Biochemist: The target is a Type I restriction enzyme R protein N-terminal domain-containing protein from Hymenobacter.

Target sequence: MYTSTSRLRADLLVKSEDGTTQLIIEAKKSSRADIVGVAQVIREQVTATVSSSYFLFISTQKFWLWPPLAMEPTYEGDTATLLERYVDLTKVPLITLGGREFELLIYSWLSSIIFKPATTLLEMPGQQWLVTTGLHPLIYKGYIHLEAEVG

Starting antibody Fv, each chain numbered sequentially: VH: EVQLVESGGGLVQPGGSLRLSCAASGFDLEILRAHWVRQAPGKGLEWVASIFSYSGSTSYADSVKGRFTISADTSKNTAYLQMNSLRAEDTAVYYCARLEPLRDQGDSSSLFYIFAYWGQGTLVTVSS VL: DIQMTQSPSSLSASVGDRVTITCRASQSVYSYLAWYQQKPGKAPKLLIYSASSLQSGVPSRFSGSRSGTDFTLTISSLQPEDFATYYCQQNRFLPRTFGQGTKVEIK

Modelled complex:
């Protein structure tokens, strides 16, 4: 991935109140079989500048999570299950969205879950991983930034 | 059947060089992470180097940085370890190993990348 | 680097004994901990991953557990084929690091 500036930009990121970047999200509207390899390259570029954050890569089929300093993803989930509360997937298949619309759908999801307590997330199908992976306390009531510089 | 076969070990003087090979069969290296782990005689296991063949990204243990180079040739399904400036403490059996994504028994979405497959090892002896 | 400290370094046991080996991480590695068995002249064999998950083909007498940064491998009833050296390994952080090993010998 390359931007027109000298710095990388993330599709979404979450900062805690003290300004620390806790989560970086990259979204790619693709169902390519090799997409996890692409995700790893992007993640390596991002961790060169922000090694202390979780990295979440979301494609139209699967998503992958890297906790800070992990070499490999530690969680793989189904994107449909992640997002089904935020769009009627029977009418709007994810692959038909434009890139911006896909990012805004992810923003809708993130905005919803970031203010939910852990007890609520543990009862929501497809969202329990936010708690069990250790991500939730870092992003709870945090600040979401769209198309923001990483660093 | 997944197999990893190391070769290229032998006797070498301090300061010398060797190139180890790890030939893989039963899977493609296209998206493989190849790893070298060594074991000095009578000692425990030490991770040495890793490569992610898709990106070419490499990592090394501090004890070998600047002296060893890991590489892969996906067309030959083979990983290599070029060892330069060898020292007596590099004497070990060198294993190649493959990380496998294993799924947790309680949550199949949780992934654990674990050295599930190992070769037989090749002995490197560094002695004058 | 994450230090993985195993104890004991060796132990003697009889067939049928319950054997417990511990591994302590110098900081939290969550559940990203594996246990390997190695017999002389052979490559390590994976027994346990994710702290407590049993690898396919491994007998049920082996079990693993976690309490914070402390990990335990238990063999409920030691068999003749279990005399070997056991290693823990953390898989959360680079470099991946192994414990020093625990040799289980026949009494």
């Amino acid at each position: 991935m390359y931007t027109s500036t000298s710095r990388l930009r993330a599709d979404l990121l979450v900062k805690s109140e003290d300004g620390t970047t806790q989560l970086i999200i990259e979204a790619k509207k693709s169902s390519r079989a090799d997409i996890v390899g692409v995700a790893q390259v992007i993640r390596e570029q991002v961790t060169a500048t922000v090694s202390s954050s979780y990295f979440l890569f979301i494609s139209t089929q699967k998503f992958w999570l890297w906790p800070p300093l992990a070499m490999e993803p530690t969680y793989e989930g189904d994107t449909a299950t992640l997002l089904e509360r935020y769009v009627d997937l029977t009418k709007v298949p994810l692959i038909t969205l434009g890139g911006r619309e896909f990012e805004l759908l992810i923003y809708s999801w993130l905005s919803s879950i970031i203010f939910k307590p852990a007890t609520t997330l543990l009862e929501m199908p497809g969202q329990q991983w936010l708690v069990t992976t250790g991500l939730h306390p870092l992003i709870y009531k945090g600040y979401i930034h769209l198309e923001a510089e990483v660093g | 059947e997944v197999q990893l076969v190391e070769s290229g070990g032998g006797l070498v003087q301090p300061g010398g060089s060797l190139r180890l090979s790890c030939a893989a069969s039963g899977f493609d290296l296209e998206i493989l992470r190849a790893h070298w782990v060594r074991q000095a005689p009578g000692k425990g296991l030490e991770w040495v180097a890793s490569i992610f063949s898709y990106s070419g990204s490499t990592s090394y243990a501090d004890s070998v940085k600047g002296r060893f180079t890991i590489s892969a040739d996906t067309s030959k399904n083979t990983a290599y370890l070029q060892m330069n400036s060898l020292r007596a403490e590099d004497t070990a059996v060198y294993y190649c190993a493959r990380l496998e994504p294993l799924r947790d028994q309680g949550d199949s979405s949780s992934l654990f990348y674990i050295f599930a497959y190992w070769g037989q090892g090749t002995l490197v002896t560094v002695s004058s | 680097d994450i230090q993985m400290t195993q104890s004991p370094s060796s132990l003697s046991a009889s067939v049928g004994d319950r054997v417990t080996i511990t591994c302590r991480a110098s900081q939290s590695v969550y559940s990203y901990l594996a246990w390997y068995q190695q017999k002389p002249g052979k490559a390590p064999k994976l027994l346990i991953y994710s702290a407590s998950s049993l690898q396919s083909g491994v007998p049920s007498r082996f079990s693993g557990s976690r309490s914070g940064t402390d990990f335990t491998l238990t063999i409920s009833s030691l068999q003749p084929e279990d005399f070997a050296t056991y290693y823990c390994q953390q898989n959360r952080f680079l470099p991946r690091t192994f414990g020093q090993g625990t040799k289980v010998e026949i009494k």

Structural biologist: All the structures and mutation effects here come from computational prediction, and none is measured.

Biochemist: Take heavy S109V. In CDR-H3, Ser109 rests against target Tyr75 and hydrogen-bonds to the Glu76 backbone through both its main chain and its side chain. What does valine do?

Structural biologist: It is computed to be unfavorable, and the complex has no reliable pose. A branched side chain may be hard to fit where two backbones come so close.

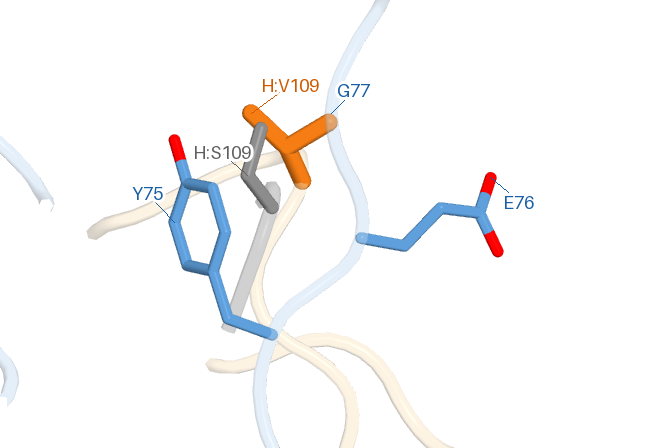
Heavy S109V beside target Tyr75, Glu76 and Gly77, with the old side chain gray, the new one orange and the target's residues blue. Each close-up shows one of several predicted models, with close polar atoms joined by dashes; the description keeps to bonds found in a majority of the models.

Biochemist: In the same loop, heavy Tyr113 lies against target Glu72 and Pro73. What about Y113S?

Structural biologist: That is a predicted loss, with the antibody's placement uncertain. Aromatic rings stack well on proline, and serine probably cannot replace that surface.

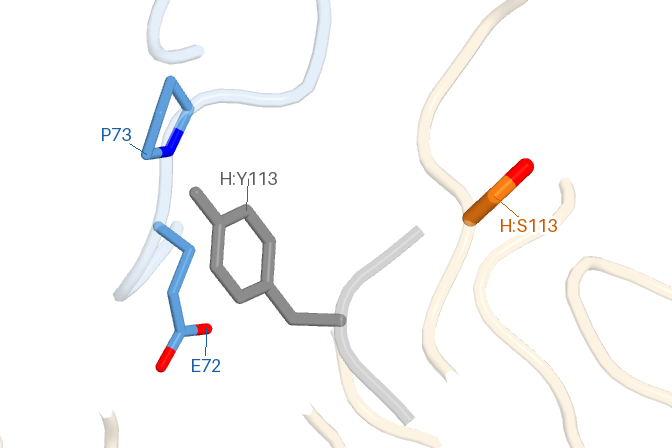
Heavy Y113S near target Glu72 and Pro73, with the variant laid onto the earlier design's pose.

Biochemist: One variant combines heavy D107E with light F93L. Asp107 in CDR-H3 grazes target Tyr75, and Phe93 in CDR-L3 leans on target Leu69.

Structural biologist: The pair is computed to be unfavorable. No dependable pose emerges, and either the longer acid or the smaller hydrophobic group could be responsible.

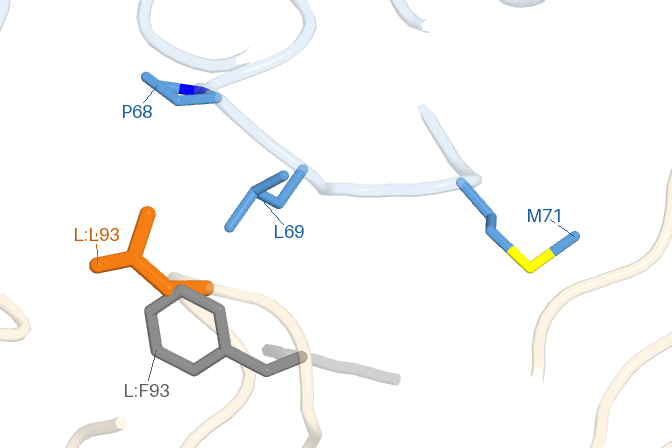
Light F93L with target Pro68, Leu69 and Met71.

Biochemist: And light F93S alone, replacing the ring that meets target Leu69?

Structural biologist: The prediction is essentially unchanged, so the running best keeps phenylalanine. Serine makes no consistent target contact, which suggests that the ring contributes little here.

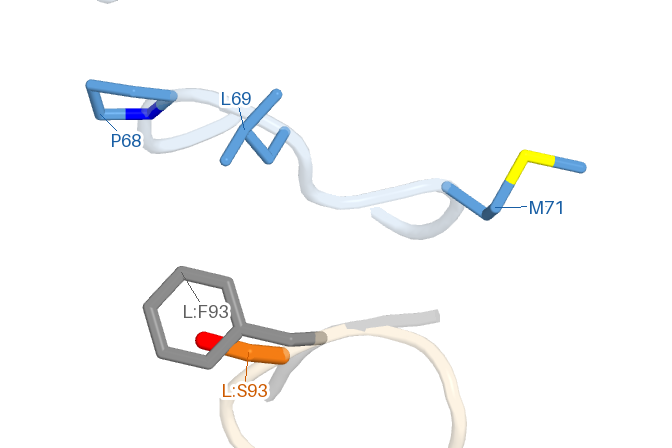
Light F93S with target Pro68, Leu69 and Met71.

Biochemist: What if that same phenylalanine beside target Leu69 becomes an acid, in light F93E?

Structural biologist: Glutamate brings a predicted loss and an unsettled pose. Since serine is tolerated, the missing ring is an unlikely cause. Negative charge may be unwelcome beside a hydrophobic patch with target Glu72 nearby.

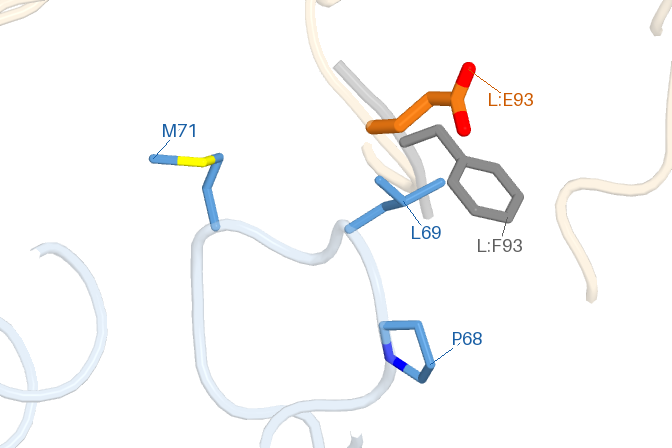
Light F93E with target Pro68, Leu69 and Met71.

Biochemist: Light Tyr32, in CDR-L1, both touches and hydrogen-bonds to target Thr74. How does Y32F fare?

Structural biologist: It is computed to be favorable and becomes the running best. The ring still meets Thr74, without the hydrogen bond. Perhaps that bond does not repay the cost of taking the hydroxyl out of water.

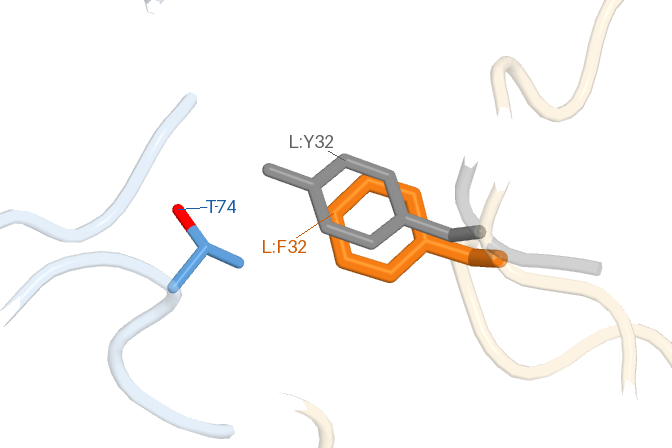
Light Y32F next to target Thr74.

Biochemist: Heavy Ser110, in CDR-H3, only brushes target Thr74 and Tyr75. What happens with S110G?

Structural biologist: There is a large predicted loss, and no trustworthy pose. Such faint contacts don't explain it. Glycine might loosen the loop between heavy Ser109 and Leu111, which both bond to the target's backbone.

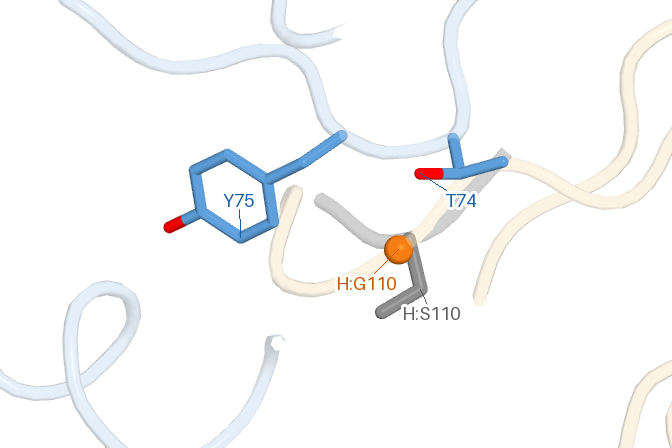
Heavy S110G near target Thr74 and Tyr75.

Biochemist: In CDR-L3, light Arg92 sits against target Pro67 and hydrogen-bonds to the Pro68 backbone. What does R92L give?

Structural biologist: A predicted gain, and it joins Y32F in the running best. Leu92 nestles against target Ala70 and Thr74, and its backbone bonds to that of Met71. Elsewhere, heavy Tyr54 gains a hydrogen bond to target Asp34, heavy Tyr113 gains one to the Pro73 backbone, and heavy Leu99 meets Glu72. A compact, nonpolar side chain seems to let the whole antibody seat better.

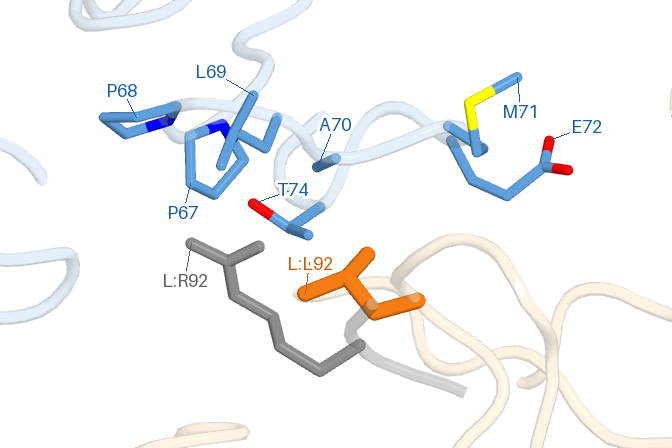
Light R92L along the target stretch from Pro67 to Glu72, with Thr74.

Biochemist: How does heavy S109V behave on this background? Ser109 still touches target Tyr75 and bonds to the Glu76 backbone.

Structural biologist: Here it is computed to be strongly unfavorable. Valine keeps the backbone-to-backbone bond but loses serine's other contacts. Heavy Ser108 picks up a bond to the target Asp78 backbone, while heavy Tyr113 loses its bond to Pro73 and light Phe93 its contact with Ala70. The added bulk may be nudging the interface out of position.

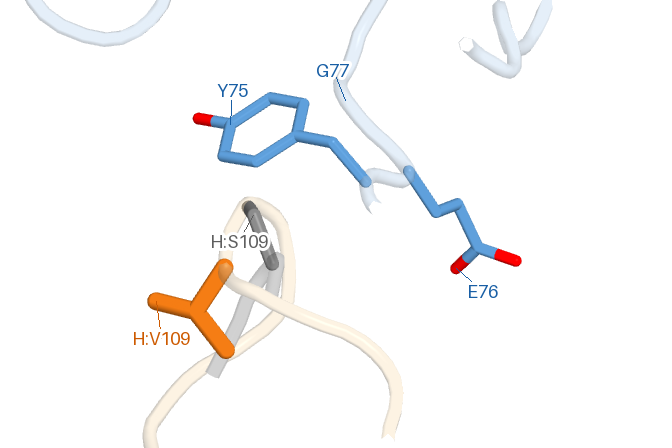
Heavy S109V beside target Tyr75, Glu76 and Gly77.

Biochemist: Heavy Tyr113 covers target Glu72 and Pro73 and bonds to the Pro73 backbone. What about Y113R?

Structural biologist: The predicted loss is large, with no clear docking arrangement. Arginine could in principle pair with Glu72, but the serine and arginine results together suggest that this spot needs tyrosine's flat ring.

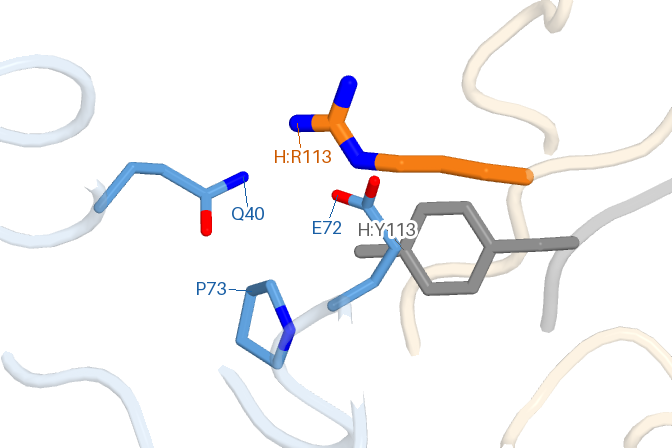
Heavy Y113R with target Gln40, Glu72 and Pro73.

Biochemist: Light Phe32 rests on target Thr74. What does F32G do?

Structural biologist: It is computed to be about neutral, and the running best retains phenylalanine. Glycine has no lasting target contact. The benefit of Y32F therefore probably comes from shedding the hydroxyl, with the ring itself adding little.

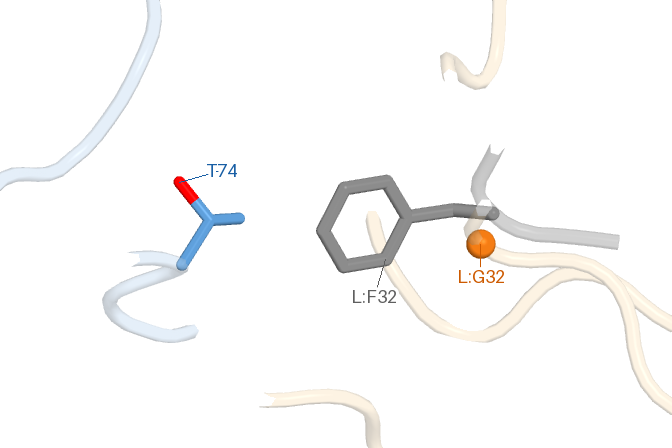
Light F32G next to target Thr74.

Biochemist: In CDR-H2, heavy Tyr54 hydrogen-bonds to target Asp34 and lies across it and the helical residues Gly37, Val38 and Val41. And Y54L?

Structural biologist: There is no appreciable predicted change, so tyrosine stays. Leucine reaches only Gly37. Giving up so much contact at no evident cost suggests that the helix is a secondary part of the site.

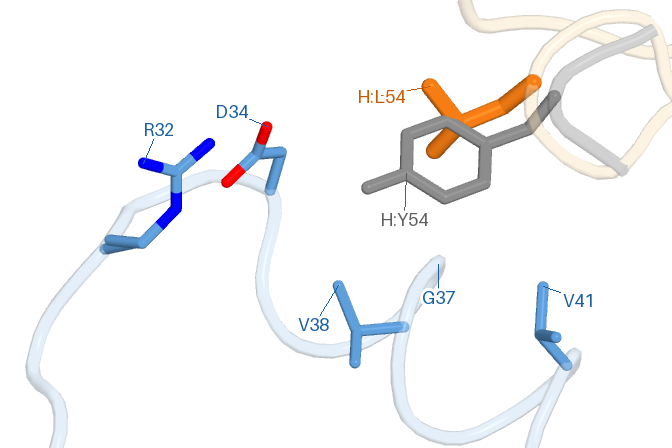
Heavy Y54L with target Arg32, Asp34, Gly37, Val38 and Val41.

Biochemist: Consider heavy S57D with heavy S109Y. Ser57 in CDR-H2 now just skims target Glu44, while Ser109 has its contacts with Tyr75 and Glu76.

Structural biologist: Together they are computed to be very unfavorable, and the pose is unresolved. Aspartate could repel Glu44, and tyrosine could crowd position 109 as valine seems to. This variant cannot separate the two.

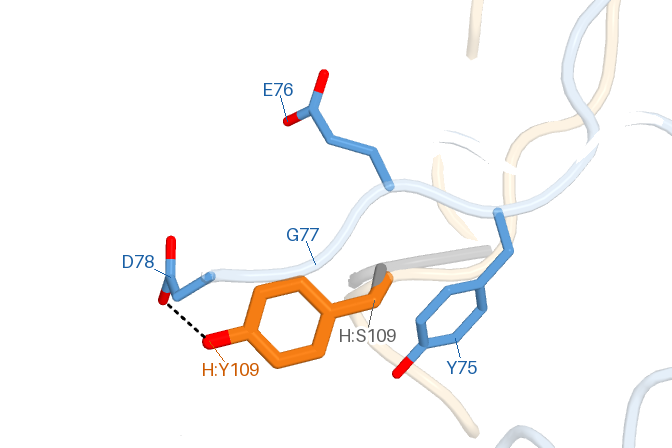
Heavy S109Y with target Tyr75, Glu76, Gly77 and Asp78.

Biochemist: What about heavy G106S with heavy S109G? Gly106 in CDR-H3 has no regular target contact, and Ser109 again lies by target Tyr75 and Glu76.

Structural biologist: This pair gives a predicted gain, and both mutations enter the running best. Ser106 makes no regular contact either. Gly109 keeps only the backbone bond to Glu76, and heavy Asp107 gains a hydrogen bond to Tyr75. Evidently serine's side-chain contacts can be spared, which fits bulk being valine's problem. Still, Ser106 may reshape the loop, so neither mutation can take the credit alone.

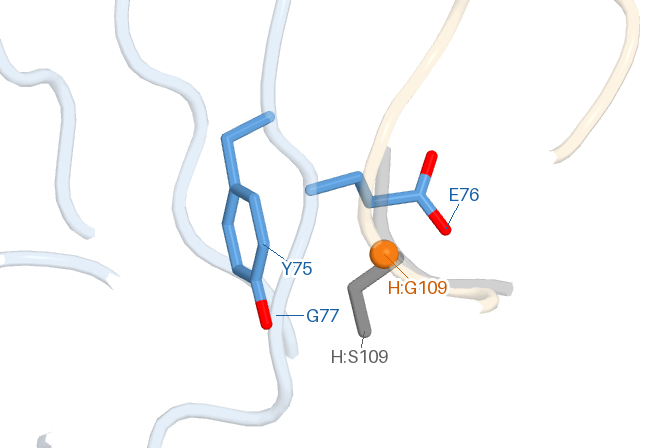
Heavy S109G beside target Tyr75, Glu76 and Gly77.

Biochemist: Heavy Leu111 in CDR-H3 pairs its backbone with target Thr74 and touches Thr74 and Glu76. Light Leu94 in CDR-L3 contacts target Met71. How do heavy L111F and light L94V do together?

Structural biologist: They produce a large predicted loss, leaving the binding mode undefined. Phenylalanine might disturb the backbone pairing, or the shorter valine might fall short of Met71, or both.

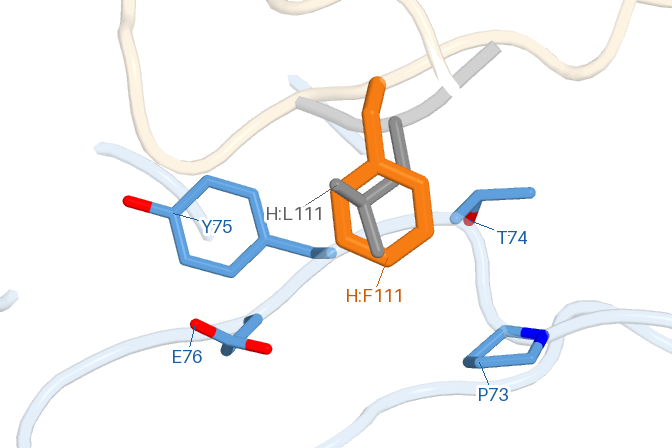
Heavy L111F with target Pro73, Thr74, Tyr75 and Glu76.

Biochemist: Heavy Ser55, in CDR-H2, makes glancing contact with target Val41 and Glu44. What comes of S55R?

Structural biologist: Arginine is computed to be unfavorable. It lies against Val41 and forms no salt bridge with Glu44. Possibly its charge ends up beside a nonpolar surface with nothing to compensate.

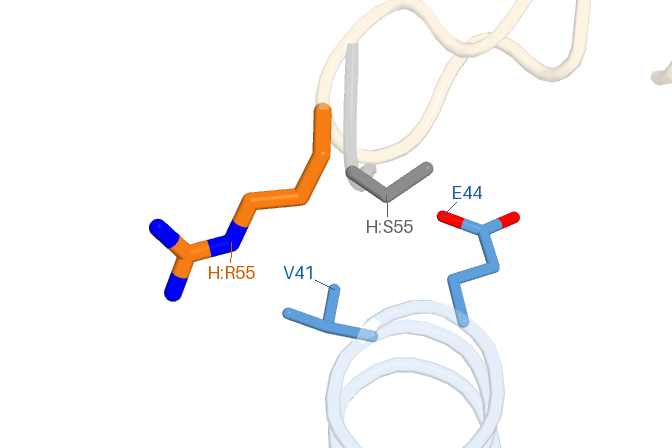
Heavy S55R near target Val41 and Glu44.

Biochemist: Light Leu92 touches target Ala70 and shares a backbone bond with Met71. And L92K?

Structural biologist: Lysine causes a large predicted loss and holds no stable target contact. Light Phe32 also leaves target Thr74, light Phe93 leaves Leu69, and heavy Asp107 loses its bond to Tyr75. Heavy Arg103 moves close to the like-charged target Lys62. As with the original arginine, a long positive side chain appears to suit this spot less well than leucine.

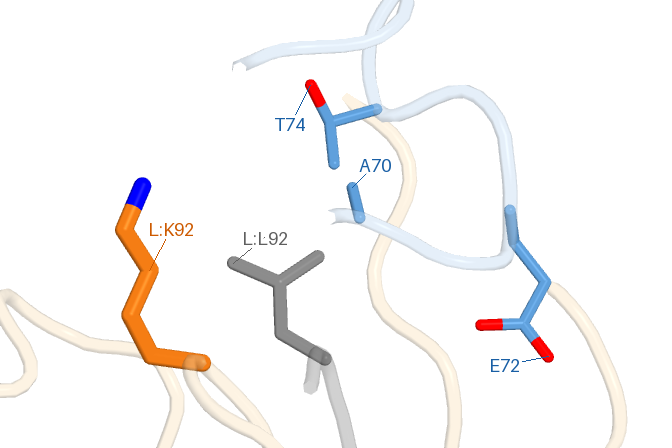
Light L92K with target Ala70, Glu72 and Thr74.

Biochemist: Which design comes out best overall?

Structural biologist: The one carrying light Y32F and R92L with heavy G106S and S109G. It shows a large predicted gain over the start, though its modelled interface is only moderately certain.

Final sequence: VH: EVQLVESGGGLVQPGGSLRLSCAASGFDLEILRAHWVRQAPGKGLEWVASIFSYSGSTSYADSVKGRFTISADTSKNTAYLQMNSLRAEDTAVYYCARLEPLRDQSDSGSLFYIFAYWGQGTLVTVSS VL: DIQMTQSPSSLSASVGDRVTITCRASQSVYSFLAWYQQKPGKAPKLLIYSASSLQSGVPSRFSGSRSGTDFTLTISSLQPEDFATYYCQQNLFLPRTFGQGTKVEIK

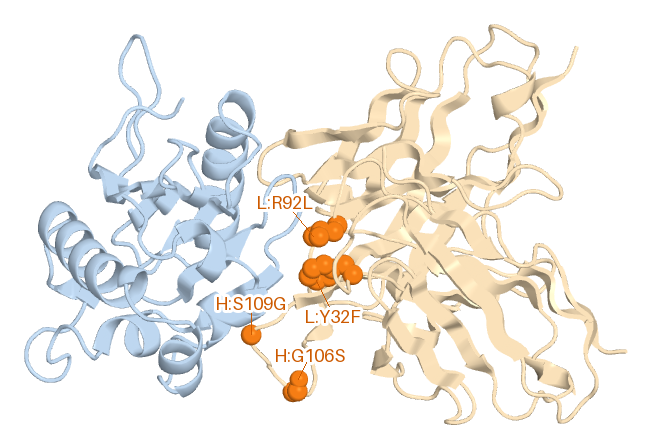
The whole final complex, with the target pale blue, the binder pale orange and the side chains that differ from the start as orange spheres.

Biochemist: So what does this target want from a binder?

Structural biologist: The predictions favor a close fit along the target loop and strand from Leu69 to Glu76. Three binder positions bond to it backbone to backbone: light 92 with Met71, heavy 111 with Thr74 and heavy 109 with Glu76. They favor leucine at light 92, tyrosine at heavy 113 over target Pro73, and serine at heavy 110, perhaps for loop shape. Heavy 109 does best small, with glycine favored in combination with heavy Ser106. The leucines at heavy 111 and light 94 look worth keeping, though they are changed only together.

In the model, heavy Arg33 and light Arg96 form salt bridges with target Glu72, and heavy Arg103 with Glu76, but no variant tests them. Light 32 is more permissive, doing about as well with glycine as with phenylalanine. Light 93 tolerates serine, and heavy 54 tolerates leucine.

The predictions argue against bulk at heavy 109, glycine at heavy 110, and serine or arginine at heavy 113. They also disfavor tyrosine's hydroxyl at light 32, positive charge at light 92 or heavy 55, and negative charge at light 93.